Substitutions in a nanobody designed against ribosomal protein bS16

The target is small ribosomal subunit protein bS16 from Halanaerobiales.

Target sequence: MAVKIRLKRMGSKRNASYRLIVSDSRRAPQGYFVEELGYYDPTTEPETYQVDEEKALKWLNNGAKPSDTVKTLLKKAGVMAKYHGNK

Starting nanobody, numbered sequentially along the chain: QVQLVESGGGSVQAGGSLRLSCAASGSISSIFLMAWFRQAPGKGREGVAVIGGATLYADAVKGRFTISQDNAKNTLYLQMNSLKPEDTAMYYCAAQERGRIIVITAKEEFMDYWGQGTQVTVSS

Structure prediction before any mutation:
């Protein structure tokens, strides 16, 4: 039973954007999420990332597990380095 | 306030190289992200490359252009190799202040400071 940070697809298949969300498999059916942490838009050139650093750090410090894709986005935003203490 | 001054533009034959520089001065400790944009005649201004938390490139320049920075000199660079006539444009340096929400983007509406531009002309 893990709190996870994952991407949730928004928009159409050809114009998808993604929300970074916190979900808890223990609390709700599929589709439930606790909090939104950010946004990823691959349709801009170059792509656009938005991350609420404070919220992301809060959930990481509380043991939330980011998916591999989310971990990459958080690394690009500098959040993973801050979480690990300047790694 | 932040001032950005570009240099290094010029004329070069297709296949050639140029290195653009952007000197930043003023309250630069507040800057999170720097970027290069370009505007060809009759076209809108488009993002070319971004550095700040991540390094991103427009598809049209991947493999040919390299963005980098020298924090000791507060200078942003764009190394432009294998230049093509379609790279002809006015090139602008831009910078974004760090906010509570981290935004990594090459959308011009997210840039707080702009340089005056430096012309790059690539002849066939």

All structures and binding effects here are computed predictions that would take experiments to confirm.

Trial 1. Should I expect F32Y to leave binding intact, or change it?

Result: It is predicted to change it for the worse. In CDR1, F32 has no steady target contact, and tyrosine only grazes target A77, which does not explain the loss. The starting design stays.

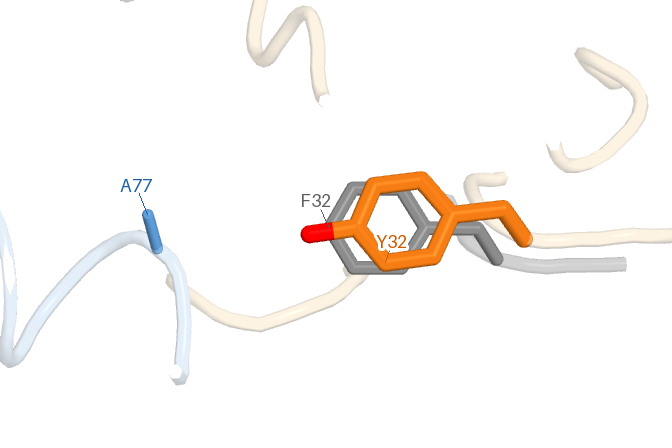
F32Y near target A77, with the old side chain gray, the new one orange and target residues blue. Throughout, dashed lines are the polar contacts of just the one model drawn; the text counts only contacts that most of the models share.

Trial 2. Following L56T/T105P, how does the binder compare with the best design so far?

Result: It is predicted to bind far worse, and the pair is dropped. Beforehand, L56 in CDR2 rests against target P46, E47 and Y49, while T105 in CDR3 hydrogen-bonds to target T48. Afterward, the binder cannot be placed reliably. Proline removes a hydroxyl and constrains the backbone, but either substitution could be responsible.

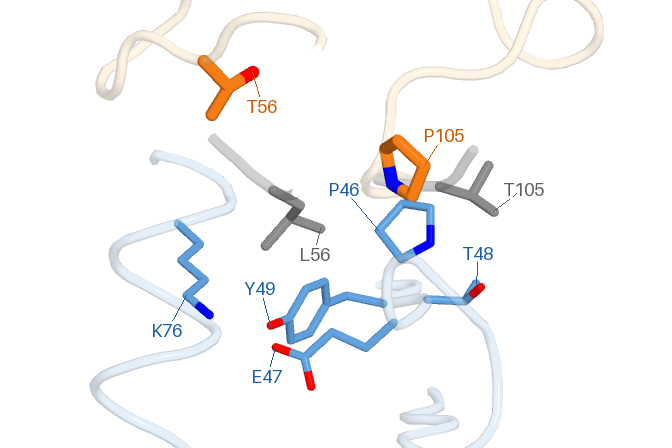
L56T/T105P with target P46, E47, T48, Y49 and K76.

Trial 3. Does binding survive G53A/I102L intact?

Result: Yes, and it is predicted to improve. In CDR2, A53 adds faint contacts with target A77 and G78. In CDR3, residue 102 keeps its backbone hydrogen bond to target V51, while its packing moves from target A77 to E53. Either change might improve the fit, and both are carried forward.

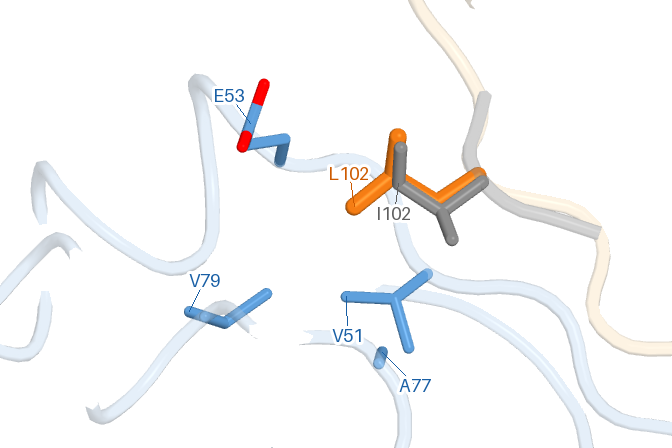
I102L with target V51, E53, A77 and V79.

Trial 4. What would you expect if A58T were applied to the binder?

Result: Expect stronger binding, probably. In CDR2, A58 only brushes target E45 and P46, whereas threonine settles against E45, perhaps because its larger side chain spans a gap. T58 is kept.

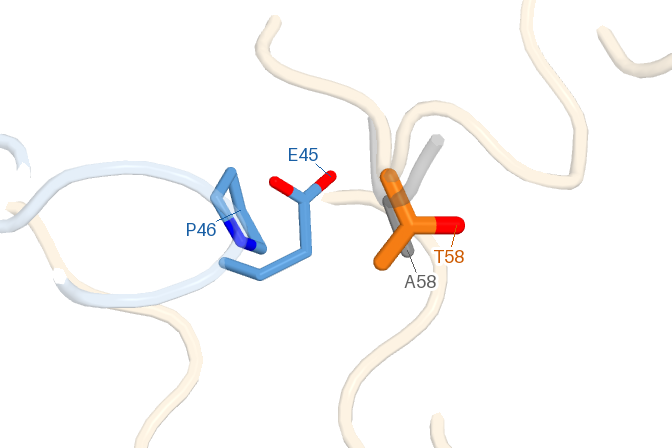
A58T with target E45 and P46.

Trial 5. Should I expect L102F/T105S to preserve binding, or change it?

Result: Predicted binding becomes far worse, and neither substitution is kept. In the binder's CDR3, L102 contacts target V51 and E53, and T105 contacts target T48, but the variant has no dependable modelled position. The ring may be too bulky, or serine may lack packing that threonine's methyl supplies.

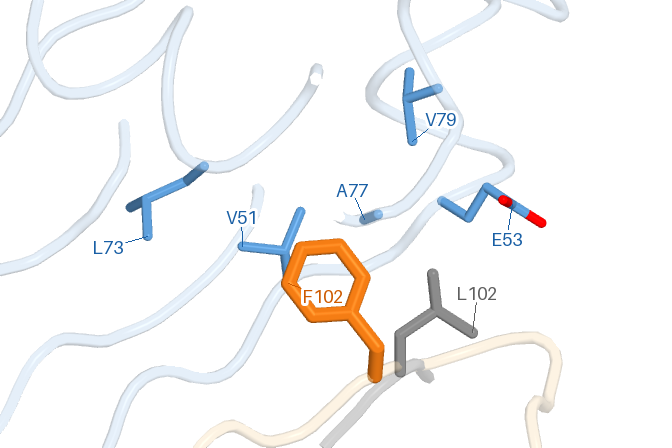
L102F with target V51, E53, L73, A77 and V79.

Trial 6. After L102R/V103P, how does the binder compare with the best design so far?

Result: It is computed to bind far worse, so the pair is discarded. Binder L102 pairs with the backbone of target V51, and binder V103 lies against target Q50. The variant's placement is uncertain. A long charged side chain or a rigid proline could plausibly upset this strand-like pairing.

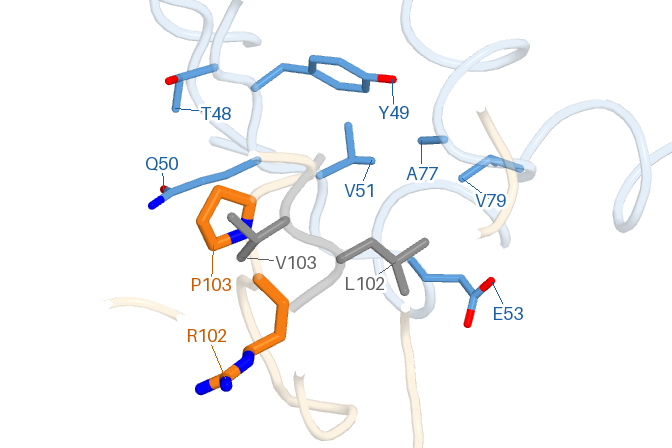
L102R/V103P with target residues including Q50, V51 and E53.

Trial 7. Does binding come through L56F/Y57F intact?

Result: No, it is predicted to weaken. In CDR2, F56 retains leucine's contact with target P46 and adds target K76, while residue 57 still only skims target E45 and P46. Binder T58 also gains contact with P46. These added contacts do not explain the decline, and the pair is dropped.

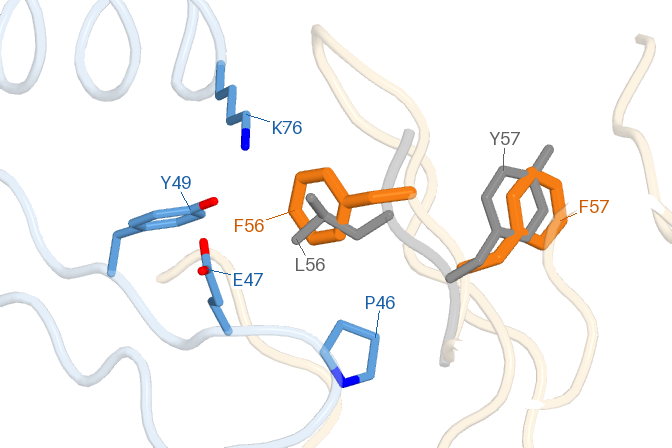
L56F/Y57F with target P46, E47, Y49 and K76.

Trial 8. What would you expect if the binder carried F32Y/I104V?

Result: Expect stronger binding, probably. Where binder F32 only grazes target A77, Y32 hydrogen-bonds to its backbone. In CDR3, V104 preserves isoleucine's backbone bond to target Y49 and its packing against target Y49 and A77. F32Y alone forms no such bond in trial 1, so its value may depend on the smaller V104 or on the intervening substitutions. Neither substitution can take sole credit, and both are carried forward.

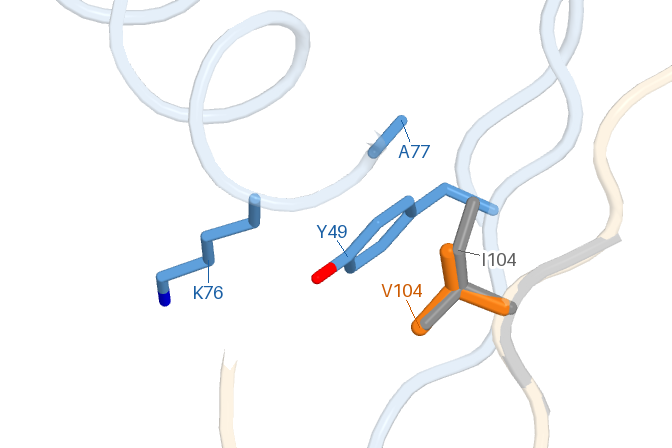
I104V with target Y49, K76 and A77.

Trial 9. Should I expect F110I to leave binding intact, or alter it?

Result: It is predicted to alter it for the worse. In CDR3, F110 lightly touches target Q50, while isoleucine makes no lasting target contact, although binder I101 now meets Q50. The ring may help support the loop's shape, which these contacts cannot establish. F110 stays.

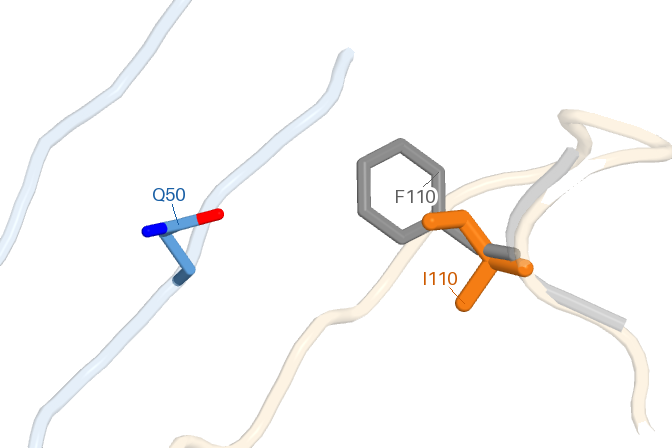
F110I with target Q50.

Trial 10. Following T105H, how does the binder compare with the best design so far?

Result: It is predicted to bind far worse. Binder H105 still lies against target T48 but loses threonine's hydrogen bond to it. This suggests that the bond, threonine's compact shape or both matter here. T105 is retained.

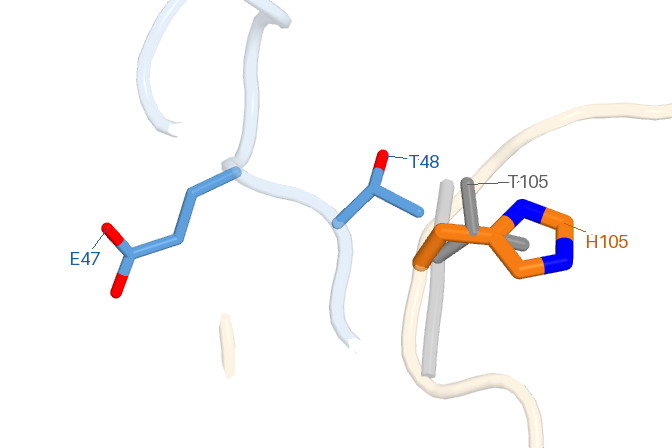
T105H with target E47 and T48.

Trial 11. Does binding survive D59N/R100F intact?

Result: Yes, predicted binding is about the same. In CDR2, N59 keeps the backbone hydrogen bond to target E45, removes a negative charge beside that glutamate, and adds packing and another hydrogen bond. In CDR3, F100 gives up arginine's salt bridge with target D52 for glancing contacts. A gain and a loss may cancel, and the pair is not adopted.

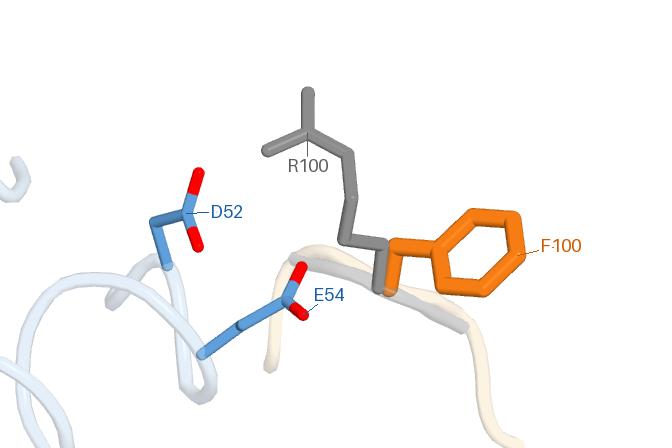
R100F with target D52 and E54.

Trial 12. What would you expect if L56Q were applied to the binder?

Result: Expect roughly unchanged binding. Glutamine rests against target P46 as leucine does, so this CDR2 position seems to tolerate a polar side chain of similar size. L56 stays.

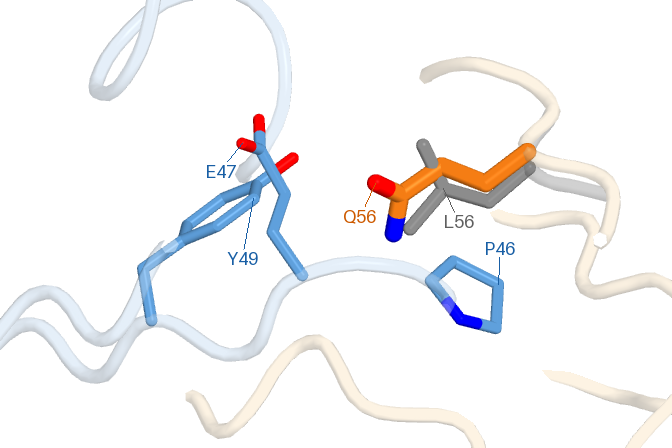
L56Q with target P46, E47 and Y49.

Trial 13. Should I expect Y57L/V104S to preserve binding, or change it?

Result: Modelled binding becomes far worse, and the pair is rejected. Binder Y57 only skims the target, whereas binder V104 nestles against target Y49 and A77. No trustworthy arrangement emerges for the variant. Small, polar serine may suit that nonpolar patch poorly, though losing the ring at 57 could also matter.

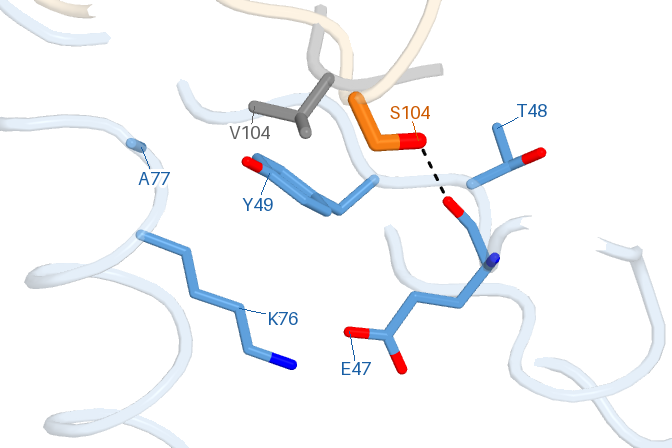
V104S with target E47, T48, Y49, K76 and A77.

Trial 14. After Y57R/V103T, how does the binder compare with the best design so far?

Result: It is predicted to bind far worse. Binder T103 adds a hydrogen bond to target Q50, and binder R57 has no steady target contact. The nanobody shifts, and its A54, L56 and D59 lose their respective contacts with target K76, P46 and E45. Losing this CDR2 support probably outweighs the new bond, but either substitution could cause the shift. Neither is kept.

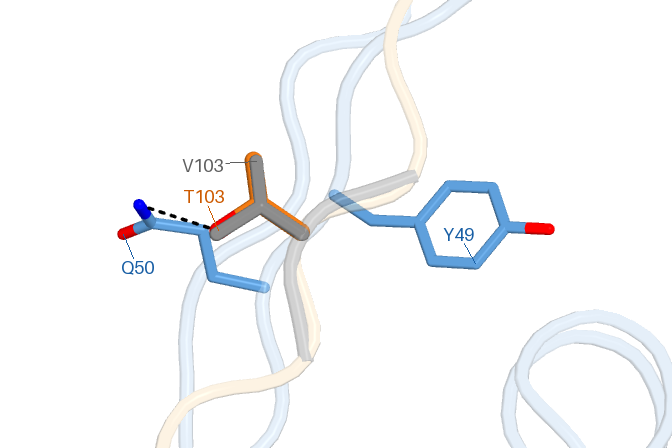
V103T with target Y49 and Q50.

Trial 15. Does binding come through T58A/D112N intact?

Result: Yes, computed binding is about the same. Binder A58 returns to brushing target E45 and P46, and CDR3 residue 112 makes no steady target contact in either form. Given trial 4, either threonine matters less in this design or D112N offsets its loss. The best design so far is unchanged.

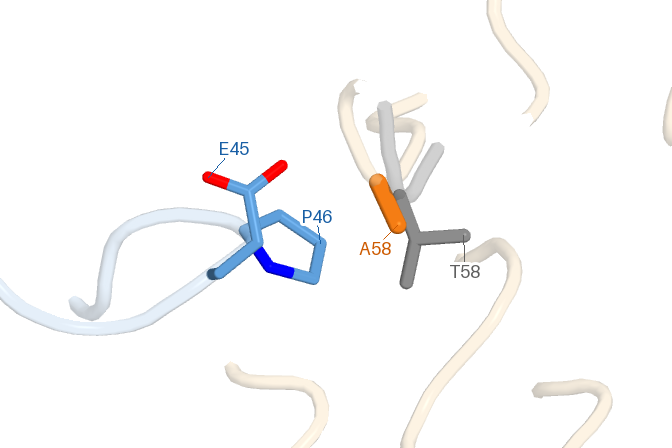
T58A with target E45 and P46.

Trial 16. What would you expect if the binder carried D59Y/L102Y?

Result: Expect much weaker binding. Binder D59 and L102 make backbone hydrogen bonds to target E45 and V51 respectively, but with both tyrosines the complex is too uncertain to assign contacts. Crowding at 102 would fit trials 5 and 6, although none of these trials isolates that position. The pair is dropped.

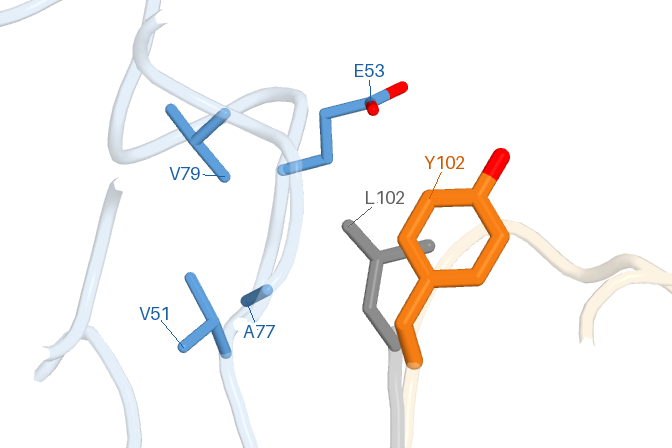
L102Y with target V51, E53, A77 and V79.

The best design overall carries F32Y/G53A/A58T/I102L/I104V. It is predicted to bind far better than the starting nanobody, with a confidently modelled interface.

Final sequence: QVQLVESGGGSVQAGGSLRLSCAASGSISSIYLMAWFRQAPGKGREGVAVIGAATLYTDAVKGRFTISQDNAKNTLYLQMNSLKPEDTAMYYCAAQERGRILVVTAKEEFMDYWGQGTQVTVSS

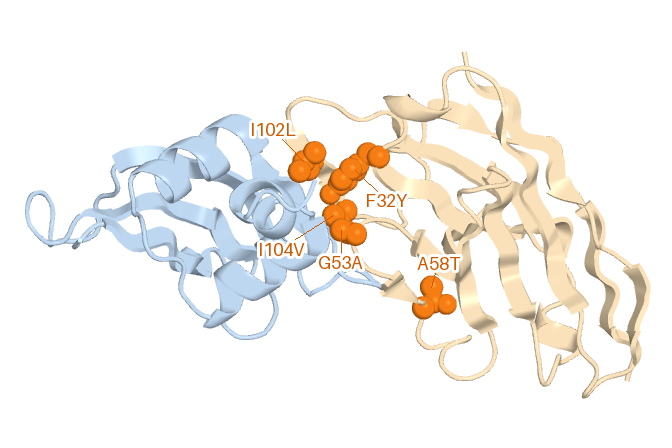
The final complex, with the target pale blue, the binder pale orange and side chains that differ from the start as orange spheres.

The predictions favor a binder whose CDR3 runs along the target strand from T48 to D52, with binder residues 102 and 104 pairing backbone to backbone with target V51 and Y49. Aliphatic side chains suit binder positions 101 to 104, and threonine suits 105, where it hydrogen-bonds to target T48. Binder R98 and R100 complement the negative charges of target E53 and D52, although R100 can be replaced when D59N accompanies it.

Around this core, the favored design has Y32 bonding to the backbone of target A77, a tyrosine that is unfavorable alone in the starting design. In CDR2, A54 meets target K76, leucine or glutamine at 56 covers target P46, and T58 and D59 engage target E45.

The predictions argue against histidine at binder position 105 and isoleucine at 110. On the less certain evidence of paired substitutions, they also discourage proline at 103 or 105, aromatic residues or arginine at 102, serine at 104 or 105, and replacing Y57.